Mutating a minibinder against a bacterial type-4 uracil-DNA glycosylase

The starting design was a 94-residue minibinder that laid its first and third helices against a largely helical face of a bacterial type-4 uracil-DNA glycosylase, a DNA repair enzyme. All structures and binding effects described here were inferred by computation, not observed.

Target sequence: MESTVEAAEAGAVTGAGEAEPGESLEEFGRRIAGCTRCRLHESRTNFVFGSGHPDADMLFIGEGPGAEEDRQGLPFVGASGQLLTKIIASIGFAREEVYIANMVKCRPPGNRDPRPEEIDACNGYLLAQLDLIRPKVIVTLGRFSAGYFHGRPGAAMRDLRGQLGEFHGVKVVSTYHPAALLRNSNWKRGCWEDMLLARKVYDEAGGRESSGEVYQPGN

Starting binder: MSKKLLTSSQGFLTAMELVLNKWPEVEKIVKEAKKIKDEKKKYEFYVKEASKVKEEVFKEIDKMNVTDSSKETLKKRVDNMFILMYEIISMDKN

Predicted starting complex, target first:
């Protein structure tokens, strides 16, 4: 897998290319797990690097760890994460066939939104994950990740979802954060439409065949 | 009489579109189910109303020029999507 360290430094995105030549995704995650680049490290219990298939063609990117994610060191494992697993299954993937990560890798105190300086400090790790995984499609979950990957920070979710974006040659589909779906409305029509778009884009980009996971409730 | 065997991707896309075509009915059912406080009555209401919509979708699937195995797969995916919707309603703790 080719590192983009040299290109990212020339391309002016902060911290891009943090991975070393020849470094695997797992090796990279172990090397950076002790990160102290921003103040979020002071309050985290665990660094939440990401999880899933290291060669996934579909990558889901949320905003930051919550309490359960911080406790377990894994992204999207609380209530919103359980909903995300169901959403991923609805488009035919086992959770293990995709990769899941967040904009920041440490839990903000009180589950507040991450601050711009915290995102900037952590951003290089996300870009390195993109270089190592090389997904064909990014699905952003929530306003902050959608704004970043569409190049429209501060834009409302209503203006970003449903639009097909592109980030460094990778297609971007944006939808609501699962936590918002749990609080205000479950399964909005827009979320269903966004996931349909994500699956269409995945197939058009030549994504590898999915397992065809059929969601099984409870036992 | 050449019936089409759907690929896995075509099956998911088709099932999602079929449910989306019924979204006004689905949304109404979900909104009404969330008003019911008794969990047993909520489930019974949802299953009854969702079954009416699923039967309409299954009739549409039966008319498609696809193989019998593709029709069975589509019906399973539609059914699972309705099960998923109820599970999401049950996750709402507000």

The binder's first helix ran along the target's Trp192, Leu196 and Lys200. Its third helix and the following loop lay against the target's Leu83, Lys86, Ser90 and Tyr215. Each variant was made by mutating the best design so far and was compared with it.

1. Leucine 84 to lysine altered a third-helix residue that rested on the target's Lys86, Ser90, Trp187 and Tyr215. Predicted affinity fell sharply, and the mutation was dropped. No reliable binding arrangement emerged, perhaps because a positive charge was poorly tolerated beside the target's Lys86.

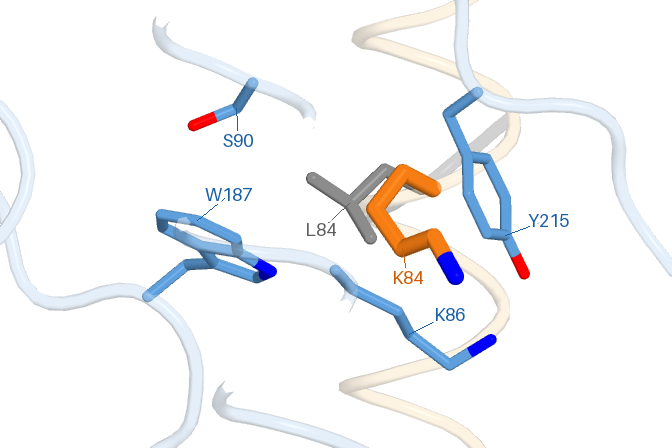
Leucine 84 to lysine, overlaid on the earlier pose near target Lys86, Ser90, Trp187 and Tyr215, with the old side chain gray, the new one orange and target residues blue. Dashes in these pictures mark polar contacts in a single prediction; only those that persist from model to model count as bonds in the text.

2. Leucine 13 to phenylalanine changed a first-helix contact with the target's Leu196, Arg199 and Lys200. The variant was inferior by the score and was set aside. The ring reached the same partners, but the binder's Met16 lost its contact with target Ile91 and its backbone hydrogen bond with Trp192. The extra bulk may have nudged the helix.

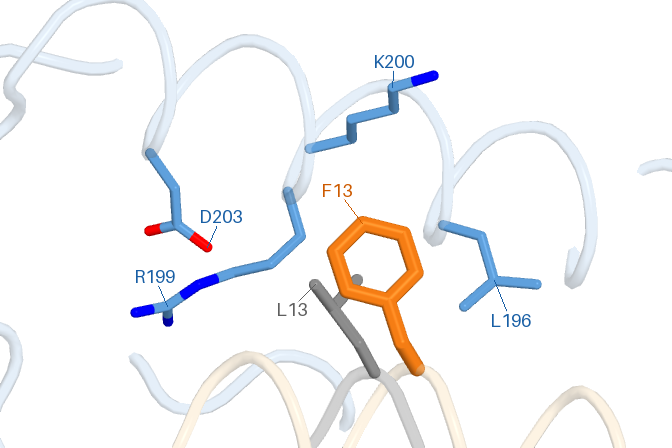
Leucine 13 to phenylalanine beside target Leu196, Arg199 and Lys200.

3. Methionine 16 to histidine came with glutamate 87 to leucine. The methionine sat among the target's Ile91, Trp192, Met195 and Leu196, while the glutamate formed a salt bridge with target Lys86. The pair was predicted to destabilize the complex severely and was discarded. The binder had no dependable placement. A polar ring in a greasy pocket or the missing salt bridge could have been responsible.

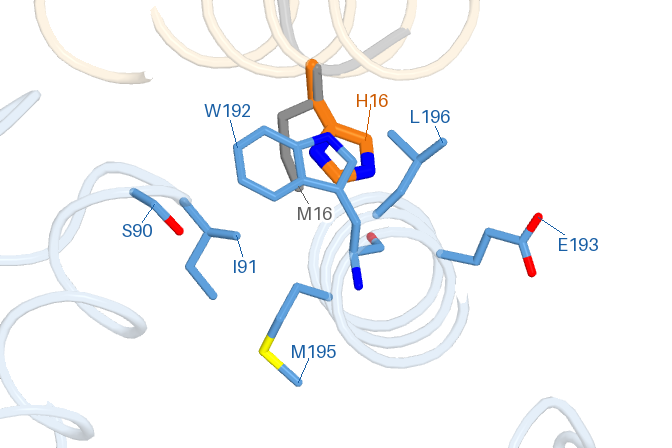
Methionine 16 to histidine, overlaid on the earlier pose among target Ile91, Trp192, Met195 and Leu196.

4. This variant combined leucine 20 to tyrosine, leucine 84 to isoleucine and aspartate 92 to glutamate. Leu20 lay against the target's Arg189, Trp192 and Glu193, Leu84 near its Lys86 and Ser90, and Asp92 only grazed its Leu182 and Asn186. Predicted affinity rose, and all three were carried forward. Tyr20 added hydrogen bonds to target Arg189 and Glu193, Ile84 picked up Ala89, and the longer Glu92 formed a salt bridge with Lys188. Any of these might have helped.

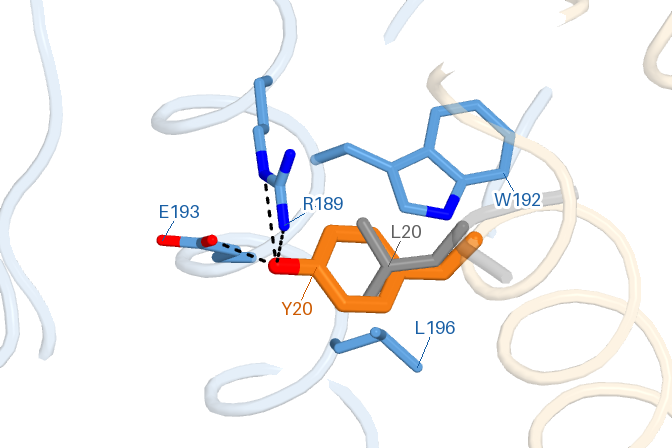
Leucine 20 to tyrosine beside target Arg189, Trp192, Glu193 and Leu196.

5. Methionine 16 to valine shortened the side chain in the pocket beside the target's Trp192. Binding was predicted to weaken greatly, so methionine stayed. No convincing complex was modelled. Valine is hydrophobic but short and poorly suited to helices, and it probably could not fill the space.

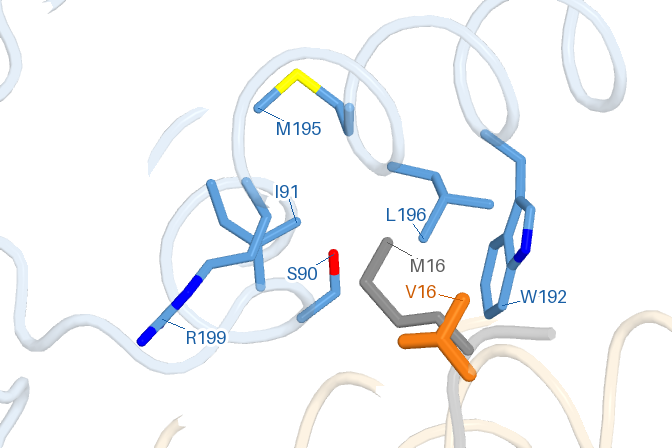
Methionine 16 to valine, overlaid near target Ile91, Trp192, Met195 and Leu196.

6. Methionine 81 to asparagine changed a third-helix residue whose only target partner was Trp192. Predicted affinity rose markedly, making this the best design so far. Asn81 still touched Trp192, so its own contacts did not explain the gain. Elsewhere, the binder's Pro24 reached target Arg189 and its Ile88 gained a backbone hydrogen bond with Lys188, although Tyr20 lost a hydrogen bond to Arg189. The smaller residue may have let the helices settle differently.

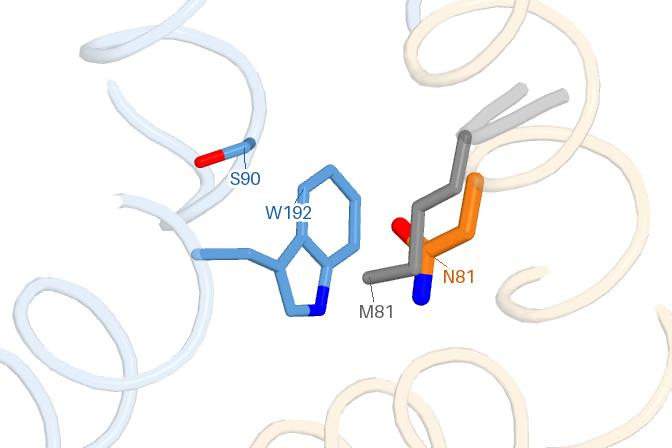
Methionine 81 to asparagine beside target Ser90 and Trp192.

7. Methionine 16 to asparagine was joined by methionine 91 to lysine and glutamate 92 to phenylalanine. Met16 filled its pocket, Met91 rested on the target's Gln82, Leu83 and Lys86, and Glu92 brushed its Lys188. The variant was far inferior by the score and was abandoned. The binder docked differently, with Asn16 hydrogen-bonded to target Glu26 and both loop residues near target Ser211. Losing two hydrophobic anchors plausibly undid the original fit.

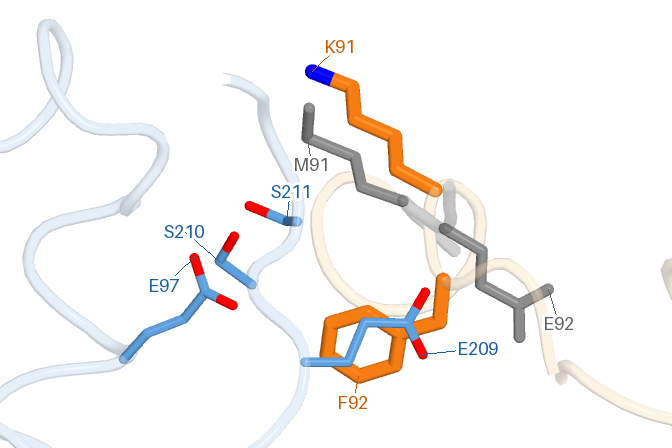
Methionine 91 to lysine and glutamate 92 to phenylalanine, with the binders superimposed near target Glu209, Ser210 and Ser211.

8. Asparagine 81 to histidine, next to the target's Trp192, was paired with glutamate 87 to leucine, at a residue bonded to target Lys86 and Tyr215. Predicted affinity dropped steeply, and neither was kept. The binder's position was uncertain. This was the second large loss involving leucine 87, which suggested, without isolating it, a role for the salt bridge.

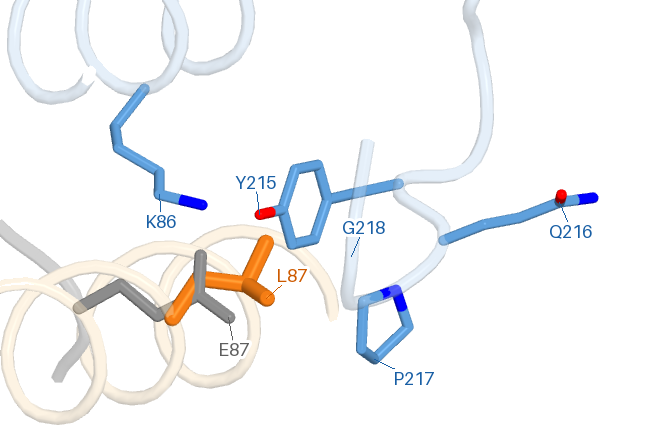
Glutamate 87 to leucine, overlaid on the earlier pose near target Lys86 and Tyr215.

9. Methionine 85 to phenylalanine altered another third-helix contact with the target's Trp192. It was predicted to weaken binding and went no further. Phe85 still touched the tryptophan, but the binder's Val19 no longer did, as though the rigid ring had crowded it away.

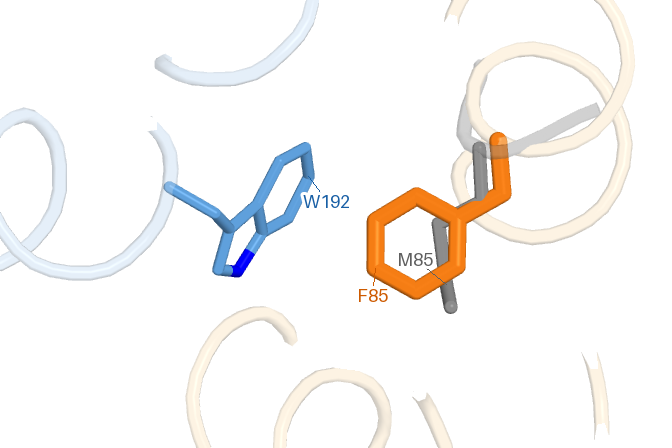
Methionine 85 to phenylalanine beside target Trp192.

10. The mutations here were leucine 13 to tryptophan, tryptophan 23 to tyrosine and isoleucine 88 to tyrosine. Leu13 touched the target's Arg199 and Lys200, Trp23 its Lys188, Arg189 and Trp192, and Ile88 a patch including its Leu83, Ile87 and Trp192. The set was predicted to destabilize the complex greatly and was rejected. The binder shifted. Trp13 gained a hydrogen bond to target Asp203, but Tyr23 hardly reached the target and Tyr88 left the hydrophobic patch. The lost packing probably outweighed the gain.

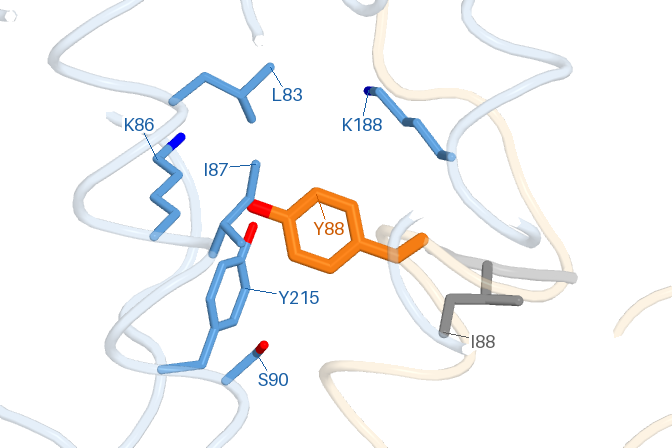
Isoleucine 88 to tyrosine, with the binders superimposed near target Leu83, Ile87, Lys188 and Tyr215.

11. Methionine 16 to tyrosine accompanied valine 19 to isoleucine and glutamate 87 to arginine. The first two residues touched the target's Trp192, and the third paired with its Lys86. By the score the variant was much inferior, and it was dropped. Tyr16 stayed in the pocket but lost target Met195, Ile19 only skimmed Trp192, and Arg87 put like charge beside Lys86. Crowding and repulsion may both have contributed.

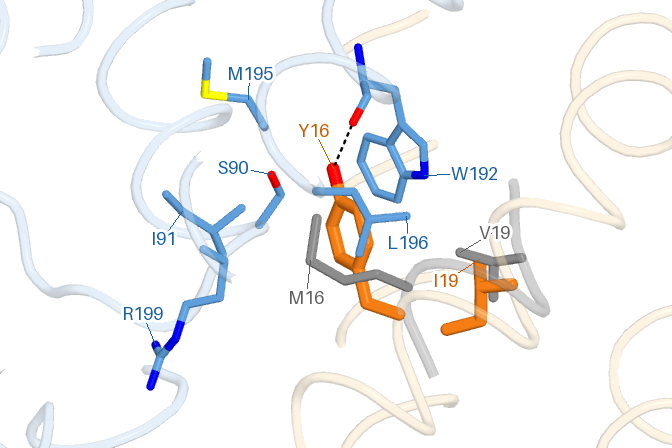
Methionine 16 to tyrosine and valine 19 to isoleucine near target Ile91, Trp192, Met195 and Leu196.

12. Serine 90 to glycine was combined with lysine 93 to glutamate. The binder's serine had no consistent target partner, while the lysine touched target Leu182 and shared a backbone hydrogen bond with it. The pair was predicted to strengthen binding, and both were retained. Gly90 likewise made no steady contact. Glu93 kept the bond and also reached target Arg183, where a negative charge may fit better, though the glycine's share could not be separated.

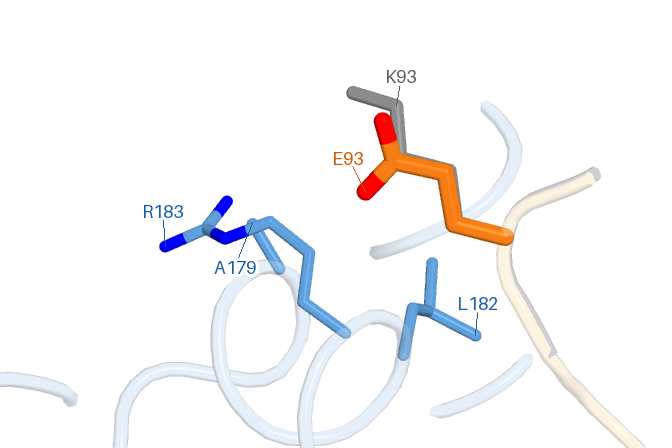
Lysine 93 to glutamate beside target Leu182 and Arg183.

13. Tryptophan 23 to glutamate replaced a ring lying across the target's Lys188, Arg189 and Trp192. Predicted affinity fell, and tryptophan was kept. Glu23 formed a salt bridge with Arg189 but lost Lys188, and the binder's Met16 lost target Ile91 and Trp192. The charge pair apparently could not replace broad packing.

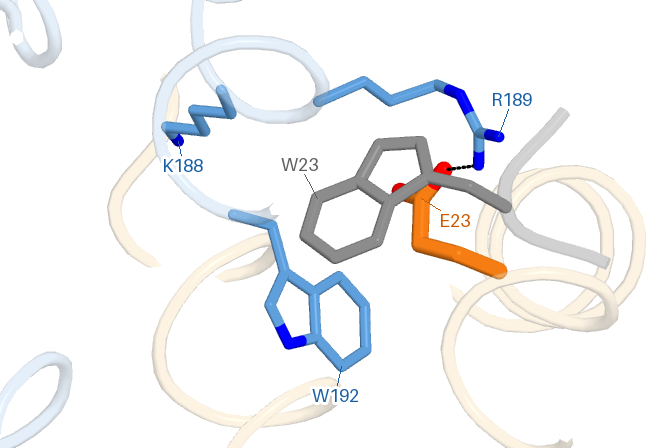
Tryptophan 23 to glutamate beside target Lys188, Arg189 and Trp192.

14. Methionine 16 to glutamine changed the pocket residue, and glutamate 92 to aspartate shortened one that now hydrogen-bonded to the target's Ser185. The variant was inferior by the score and was not pursued. Gln16 lost target Ile91 and Met195, and Asp92 lost the hydrogen bond. Added polarity at the first site or reduced reach at the second could account for this.

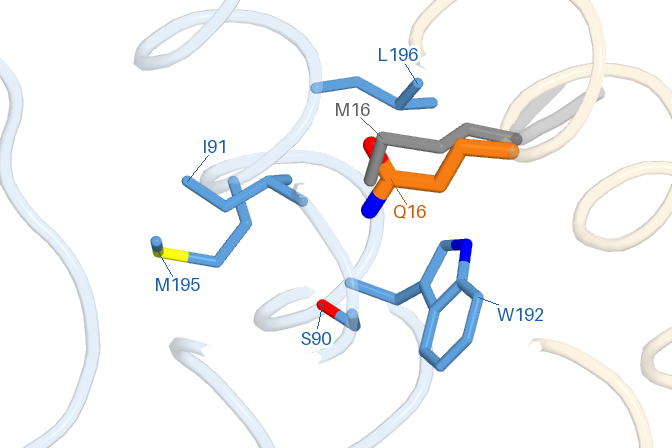
Methionine 16 to glutamine among target Ile91, Trp192, Met195 and Leu196.

15. Isoleucine 84 to tyrosine came with methionine 91 to glutamine. The isoleucine touched the target's Ala89, Ser90 and Trp192, and the methionine its Gln82, Leu83 and Lys86. Binding was predicted to weaken, so both were discarded. Gln91 gained hydrogen bonds to target Lys86 and the Ala79 backbone, but the binder's Tyr84 and Met16 both lost Trp192. The polar gains seemingly did not compensate.

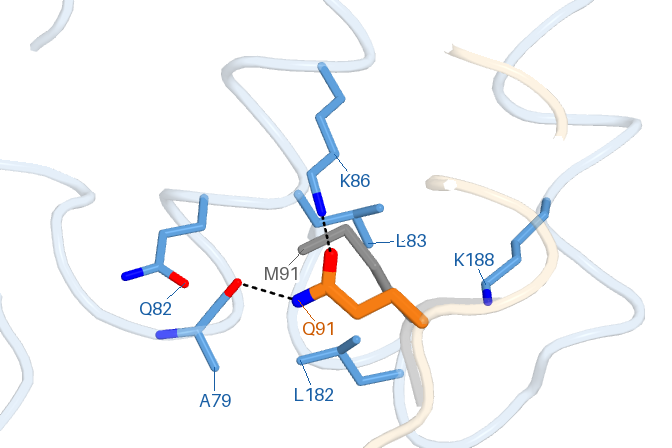
Methionine 91 to glutamine near target Ala79, Leu83, Lys86 and Leu182.

16. Methionine 16 to phenylalanine placed a ring where the methionine met the target's Ile91, Trp192, Met195 and Leu196. It was predicted to destabilize the complex and was not adopted. Phe16 kept all four partners and added target Ser90, but the backbone hydrogen bond with Trp192 vanished, as did that between the binder's Tyr20 and target Arg189. The pocket seemed to need a particular shape as well as hydrophobicity.

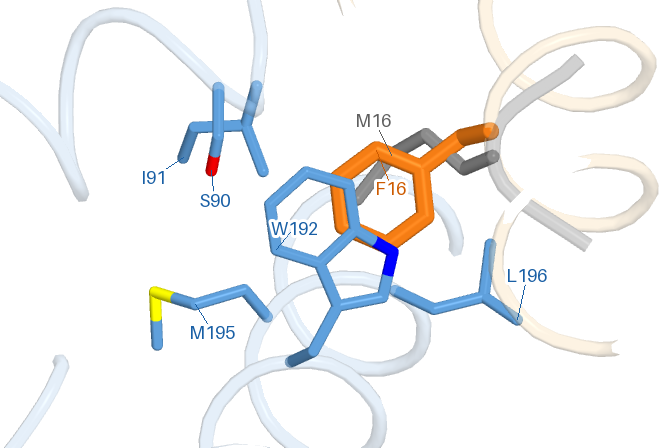
Methionine 16 to phenylalanine among target Ser90, Ile91, Trp192, Met195 and Leu196.

The best design overall was variant 12, which carried Tyr20, Asn81, Ile84, Gly90, Glu92 and Glu93. It was far superior to the start by the score, and its interface was predicted with confidence.

Final binder: MSKKLLTSSQGFLTAMELVYNKWPEVEKIVKEAKKIKDEKKKYEFYVKEASKVKEEVFKEIDKMNVTDSSKETLKKRVDNNFIIMYEIIGMEEN

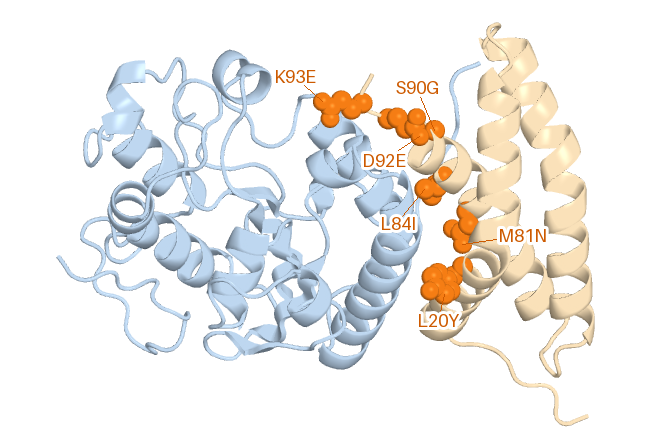
The final complex, with the target pale blue, the binder pale orange and side chains that differ from the start as orange spheres.

The predictions favored a binder built around the target's Trp192, which binder positions 16, 19, 20, 23, 81, 84, 85 and 88 all touched. Position 16 suited long, flexible, nonpolar methionine, as every variant replacing it fared worse. Single mutations also favored leucine over phenylalanine at 13, methionine over phenylalanine at 85, tryptophan over glutamate at 23 and, strongly, the small asparagine over methionine at 81.

Combined mutations gave less certain support to tyrosine at 20, aliphatic residues at 84 and 88, methionine at 91, and glutamates at 87, 92 and 93 near the target's Lys86, Lys188 and Arg183. The predictions argued against positive charge near the target's Lys86, against extra rings at 13, 16 and 85, and against trading packing around its Trp192 for a new polar bond.